The binder covers a mostly helical surface of RuvC, the bacterial endonuclease that resolves Holliday junctions. Leucine, methionine and phenylalanine side chains form a nonpolar patch there, bordered by arginines, short loops and a stretch of strand.

The target sequence is: MPTSKSTSRVILGIDPGYADTGYGVIERTRSSVRYITCGTISTKKNMPFGDRLVSLADAFDTLIRKYSPAVIAVEKIFFAQNQKTAIDVAQARGIIIMYTARQALPLMEFTPLQVKQRLTAYGHADKRQVARMVMTLLRLRTLKEKNDAIDALAVALCASFERSIIG

The starting design, a 68-residue minibinder, is: DEMVKKLMEDQKELIKTFNVKDLKDSVKNIRELVENSVNKYFKEIYKLLFKEYTEEYKKKLPEYLKNN

The two are predicted to dock like this:
Amino acid sequence: MPTSKSTSRVILGIDPGYADTGYGVIERTRSSVRYITCGTISTKKNMPFGDRLVSLADAFDTLIRKYSPAVIAVEKIFFAQNQKTAIDVAQARGIIIMYTARQALPLMEFTPLQVKQRLTAYGHADKRQVARMVMTLLRLRTLKEKNDAIDALAVALCASFERSIIG
Amino acid sequence: DEMVKKLMEDQKELIKTFNVKDLKDSVKNIRELVENSVNKYFKEIYKLLFKEYTEEYKKKLPEYLKNN
């Protein structure tokens, strides 16, 4: 039986990547945002492509089952200089979108510019500025995880600013 | 609050490098963040940033207007 003391929603943020997909999990209540976890889903570059996608899908499913997110937030990619890398990222993103839809979960998408502007008020912020803002907002005192995990937390934080998540 | 202190120190150094146009845009953006934040802790952090950006904007604006 779920508790009804306060409404809270778990947000799972995803930073799709070529070899590593970042994830970040936070909890939003009416008056607070709390860090839960973050990390990366890594696949070996020499692994058959289909096996990499299955590995990503299985890991994503595990995250959904473990944290029961109410919302999935994903960073929208722009074309990279390397067309192959852009295609690989788009495919990882496709897996995330497909599984989100299969779970009937809401999906929010943010461009890199939106993430920077919503977190730092400065659209040309660099990675260090974004990371410091993420760490400060989530009260994370420990040394930083991989950039992908921090970027995924940034995406989750952007979603937490939407009033539709919690009244 | 060592984390907030470090953030503000880092932001103060960054803000000094901004031109008047970037400062004006950032002041507008931070004001919106403060107004739209329902999270009290986030709101206080953005209020601190708003103060720093506004102070630097006011500091640089007179020279900008003199030349433009």

All structures and binding effects described here are computed, not measured.

At the start, the binder's helix 1 lays M3, L7, D10 and L14 along the target from R128 to R141. Binder F18, in the following loop, meets target Y122, and helix 2 rests against target A121. Helix 3 sets F42 among target V33, L137, L157 and F161, while binder Y41 and Y46 hydrogen bond to the target's backbone. Each variant is made from the baseline, the best design so far, and judged against it.

L14N+N39L is a poorer predicted binder than the start. In the baseline, L14 on helix 1 lies against target Q129, and N39, in the loop before helix 3, against target S31 and S32. The variant cannot be placed reliably on the target, so its contacts are unknown. Asparagine suits a helix less well than leucine, and leucine offers the serines no polar partner, but either swap could be responsible.

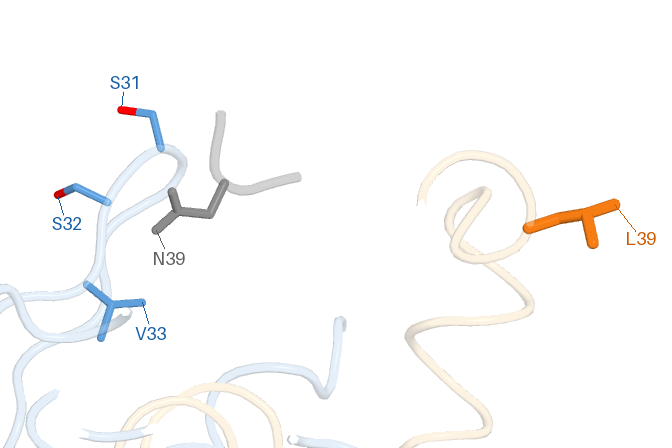
N39L near target S31, S32 and V33, with the variant laid onto the baseline's pose; the old side chain is gray, the new one orange and the target's residues blue. Dashes in these pictures mark polar contacts in a single prediction; some don't hold up in repeat predictions, and the text doesn't count them.

N39D brings a large predicted gain and becomes the baseline. The aspartate stays against target S32, leaves S31 and forms a hydrogen bond to the backbone of V33, while binder I45 picks up target T136. A carboxylate is a good acceptor for a backbone NH, and aspartate often stabilizes the start of a helix, so the swap may both fasten this loop and steady helix 3.

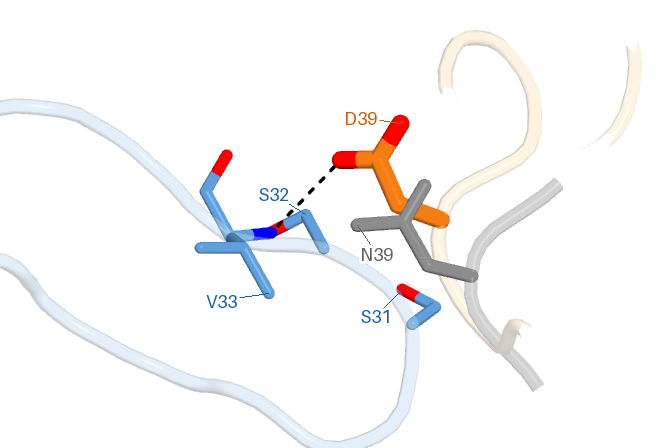
N39D beside target S31, S32 and V33.

With Y53S, computed binding goes down sharply. Y53, on helix 3, has no persistent target contact in this baseline, and the serine variant has no dependable binding geometry, so the contacts do not explain the loss. The large ring may support the binder's own fold or the edge of the interface in a way that serine cannot.

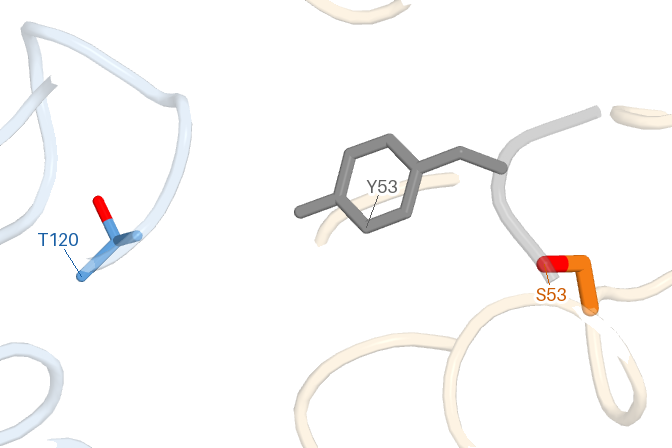
Y53S near target T120, with the variant laid onto the baseline's pose.

L33D+F42G is expected to be a much weaker binder. Glycine at 42 gives up the ring's hold on target V33, L157 and F161 and only grazes L137, which binder I45 also leaves. On helix 2, L33 rests against target R118, whereas aspartate hardly reaches it despite the opposite charge. New contacts from binder D22 and Y46 do not compensate. Emptying the nonpolar patch is a plausible cause, though the two swaps are not separated.

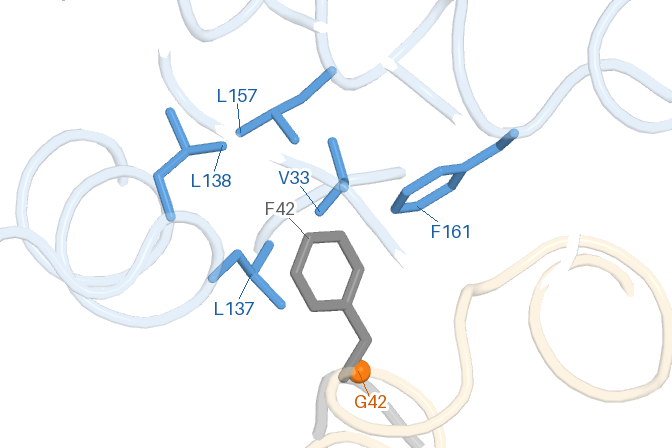
F42G among target V33, L137, L138, L157 and F161.

I45R+L49I, both on helix 3, gives a large predicted loss. In the baseline, I45 sits against target T136 and L137, and L49 brushes target M133; the variant finds no trustworthy pose. Arginine would put a long, charged side chain on a largely nonpolar spot near the target's own arginines, and the branched isoleucine may fit the helix less well than leucine. Either or both could matter.

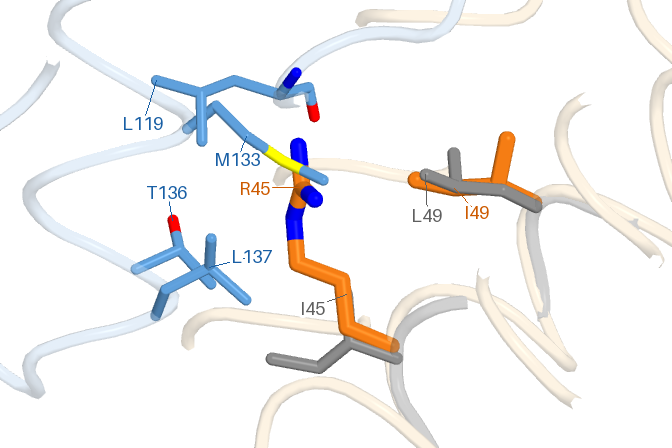
I45R+L49I near target L119, M133, T136 and L137, with the variant laid onto the baseline's pose.

F18M is expected to enhance affinity, and it joins N39D in the baseline. Both side chains lie against target Y122, so the visible changes are elsewhere: binder D22 reaches Y122, M3 reaches target T136 as I45 leaves it, and Y53 hydrogen bonds to the backbone of target T120. A flexible methionine in this loop may let the neighboring helices settle more closely than a rigid ring does.

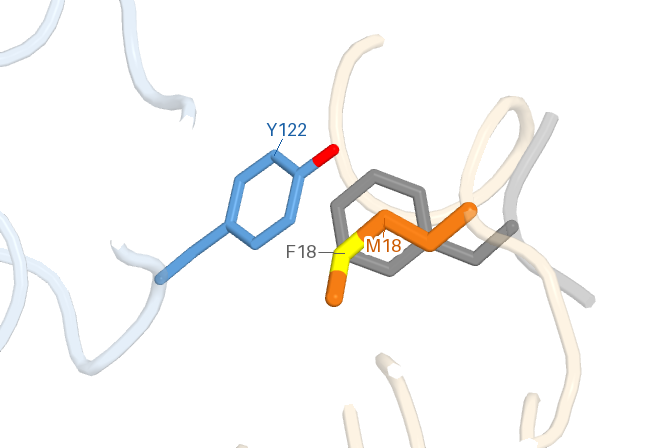
F18M beside target Y122.

K6E leaves computed binding about where it is, and the baseline keeps its lysine. K6, on helix 1, lies along target R132, so a negative charge might seem a natural fit, yet the glutamate makes only glancing contact and no salt bridge. Binder I45 also loses target L137, and Y53 its hydrogen bond, at no evident net cost.

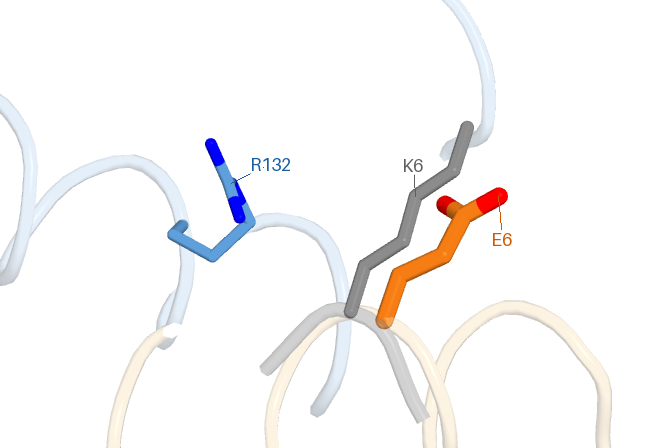
K6E beside target R132.

I30P is expected to reduce affinity. Isoleucine on helix 2 touches target A121, while proline has no lasting contact, and the adjacent binder N29 stops nestling against A121 too. Binder Y46 gains a hydrogen bond to the backbone of target R118 and L49 meets target T120, without making up the difference. Proline lacks the backbone NH that a helix needs, so distortion of helix 2 is a likely cause.

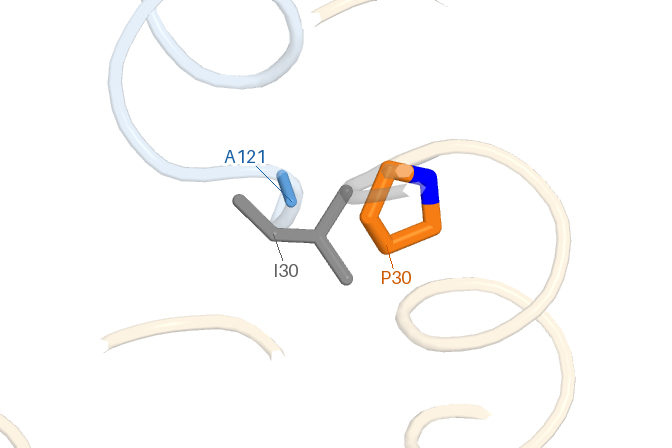
I30P beside target A121.

For K6E+M18L, predicted affinity is essentially unchanged, and neither swap is kept. E6 again only skims target R132, and leucine takes over methionine's contact with target Y122. The I45 and Y53 contacts lost with K6E alone are lost again, and binder D10 lies less closely on R132. Since K6E alone is neutral, leucine appears to serve as well as methionine, suggesting that position 18 prefers an aliphatic chain to a ring.

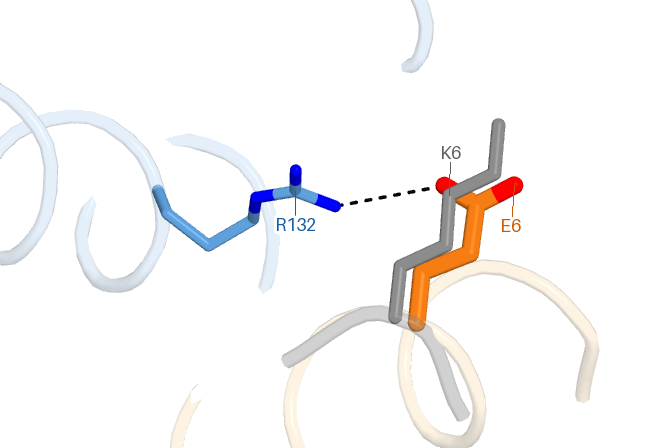
K6E, from K6E+M18L, beside target R132.

D10E makes no appreciable difference to computed binding, so the baseline stands. From helix 1, either acid lies against target R132 and forms a salt bridge with it, although binder I45 loses target L137 in the variant. The flexible arginine presumably accommodates the extra methylene.

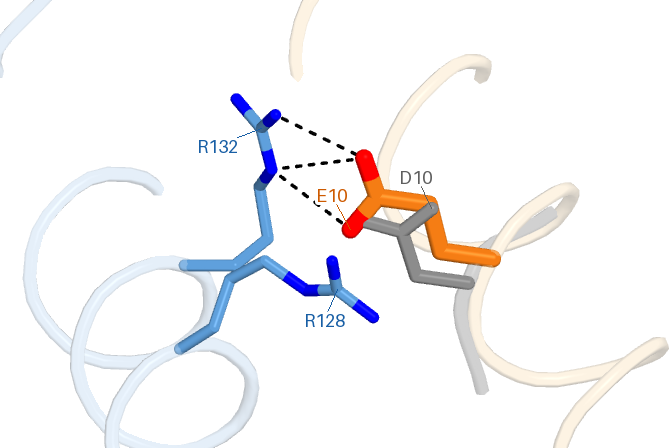
D10E near target R128 and R132.

D10E+I30A is a better predicted binder, and both swaps enter the baseline. E10 keeps the salt bridge to target R132, while A30 scarcely reaches target A121. On helix 3, Y46 gains a hydrogen bond to the backbone of target R118, Y46 and L49 close onto target M133, and I45 leaves L137. Because D10E alone is neutral, the gain points to I30A, by itself or together with E10. Small, helix-favoring alanine may let helix 3 seat better. It also suggests that proline's problem at 30 is its backbone more than the missing isoleucine contact.

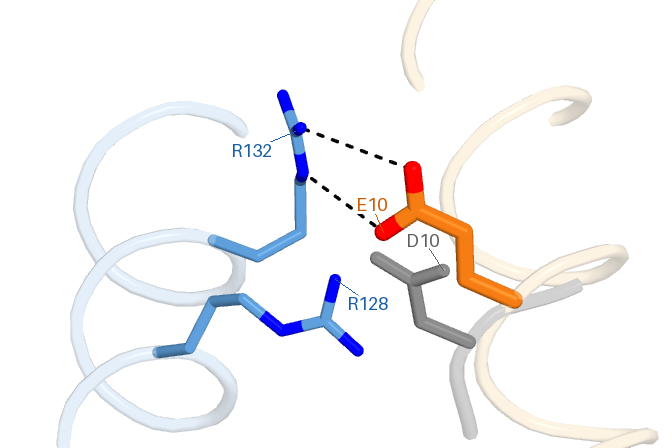
D10E, from D10E+I30A, near target R128 and R132.

Q11L yields neither a predicted gain nor a loss and is set aside. Glutamine on helix 1 only brushes target Q129, and leucine is similarly distant from Q129 and M133. Binder K6, L14 and N29 gain contacts with target R132, A125 and Q117, respectively, while Y46 loses its bond to R118 and L49 leaves M133. These shifts may cancel out.

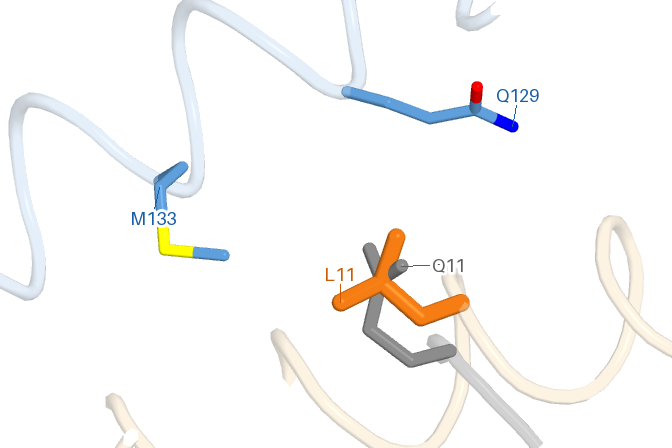
Q11L near target Q129 and M133.

Computed binding holds level with N19T, which is not adopted. Neither side chain at this loop position engages the target steadily, and no other contact changes, as is reasonable for an exchange of small polar residues outside the interface.

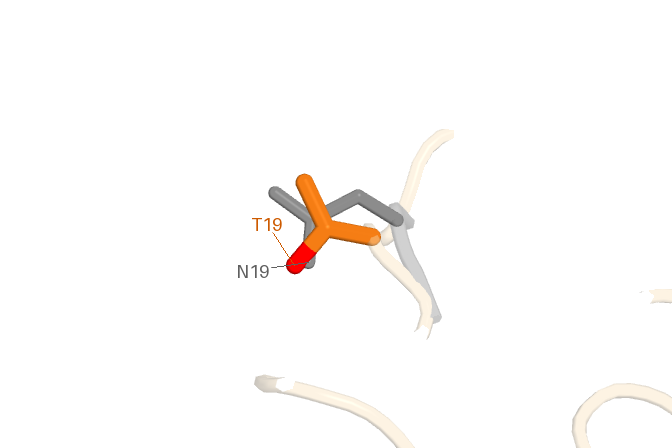
N19T, with no target residue close enough to be drawn.

S26M+F42I is expected to bind about as well as the baseline, which stays in place. On helix 2, S26 hydrogen bonds to the backbone of target A121, whereas methionine leans on target Y122. Isoleucine at 42 retains target V33, L137 and F161 but not L157. Elsewhere, binder K6, N29 and I45 gain contacts while L33 and Y46 lose some, so the interface seems to rearrange without net benefit.

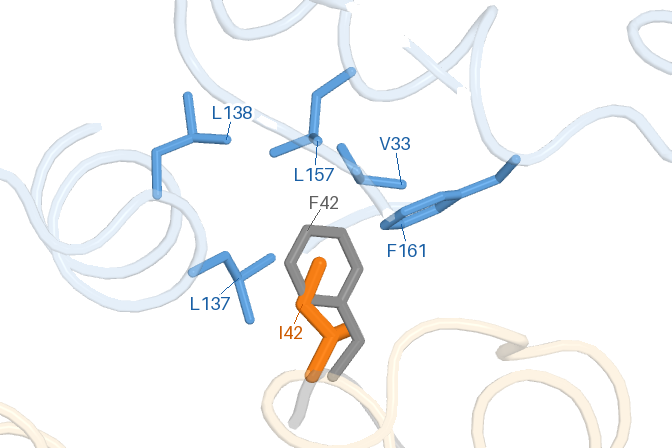
F42I, from S26M+F42I, among target V33, L137, L138, L157 and F161.

V4F is expected to be a weaker binder. Valine, near the start of helix 1, just grazes target T136, and phenylalanine finds no stable contact, though binder I45 regains target L137. So small a change in contacts hardly explains the loss; the bulky ring may disturb how the binder's helices fit together.

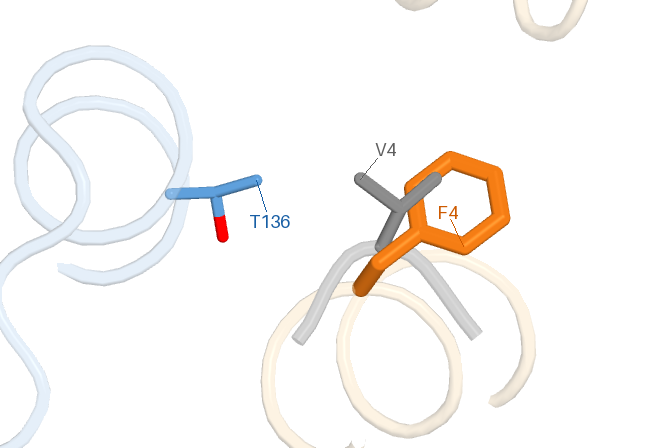
V4F near target T136.

N29H has little effect on predicted affinity, and the asparagine stays. Histidine on helix 2 remains against target A121 and adds Q117, but gives up the hydrogen bond to the A121 backbone, while binder Y46 leaves target M133. The ring's broader contact may offset the lost bond.

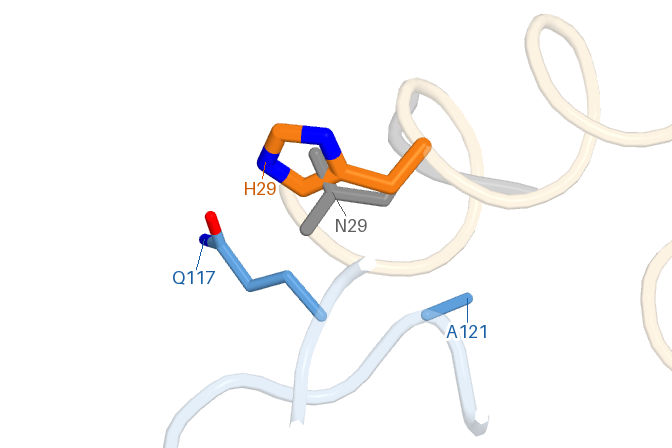
N29H beside target Q117 and A121.

F42I on its own is an equally good predicted binder and does not replace the baseline. Isoleucine again covers target V33, L137 and F161 and misses L157. Binder I45 returns to L137, and Y46 takes over F161 from L33 while losing its R118 bond and M133 contact. A smaller hydrophobic side chain apparently suffices here, and the match with S26M+F42I implies that S26M is roughly neutral too.

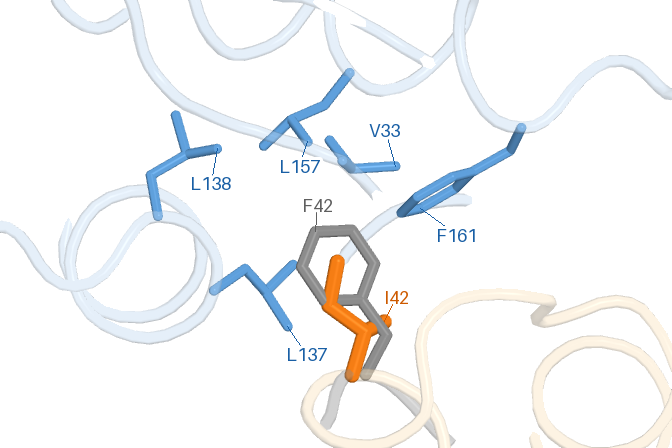
F42I among target V33, L137, L138, L157 and F161.

With L7M, computed binding is about the same, and leucine is retained. Both side chains reach from helix 1 to target R132, M133 and T136, consistent with their similar size and nonpolar character. Binder I45 regains target L137, and Y46 replaces L33 against target F161.

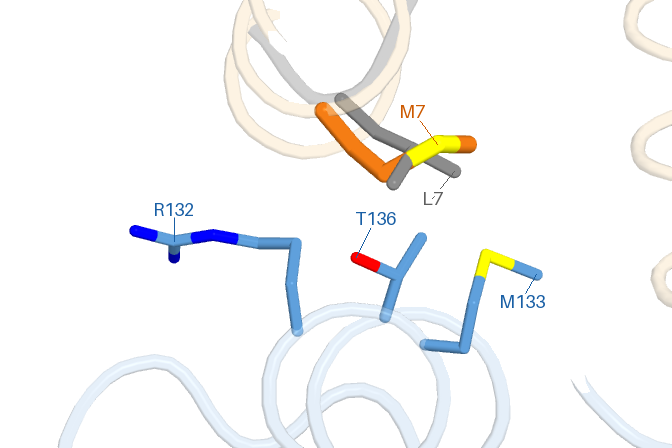
L7M against target R132, M133 and T136.

The best design overall is D10E+F18M+I30A+N39D. It is expected to be a far stronger binder than the start, and its interface is modelled with confidence.

Its sequence is: DEMVKKLMEEQKELIKTMNVKDLKDSVKNARELVENSVDKYFKEIYKLLFKEYTEEYKKKLPEYLKNN

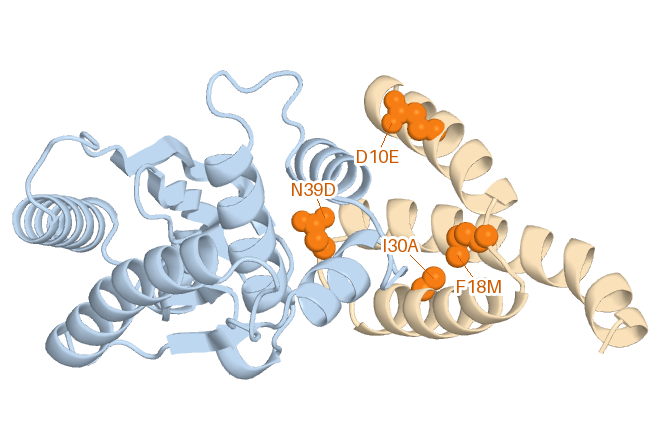
The whole final complex, with the target pale blue, the binder pale orange and the side chains of D10E, F18M, I30A and N39D as orange spheres.

The predictions favor a binder that covers RuvC's nonpolar patch and secures its edges with hydrogen bonds to the target's backbone. The clearest preference is for aspartate at binder position 39, bonding to target V33. Position 42 suits a substantial hydrophobic side chain, phenylalanine or isoleucine, with L33, I45 and L49 as nonpolar neighbors. Binder Y41, Y46 and Y53 bond to the backbone at target T136, R118 and L119, and T120, respectively, though only Y53 is tested by a swap.

Along helix 1, the modelled interface uses M3 and L14, leucine or methionine at 7, and either acid at 10 facing target R132. Near target A121 and Y122, it favors methionine or leucine at binder 18 and, alongside E10, alanine at 30. The swaps tried at 6, 11, 19, 26 and 29 change little. The predictions argue against proline at 30, serine at 53 and phenylalanine at 4, and against L14N+N39L, L33D+F42G and I45R+L49I, pairs that each replace a nonpolar interface residue with a polar or charged one but leave the blame undivided.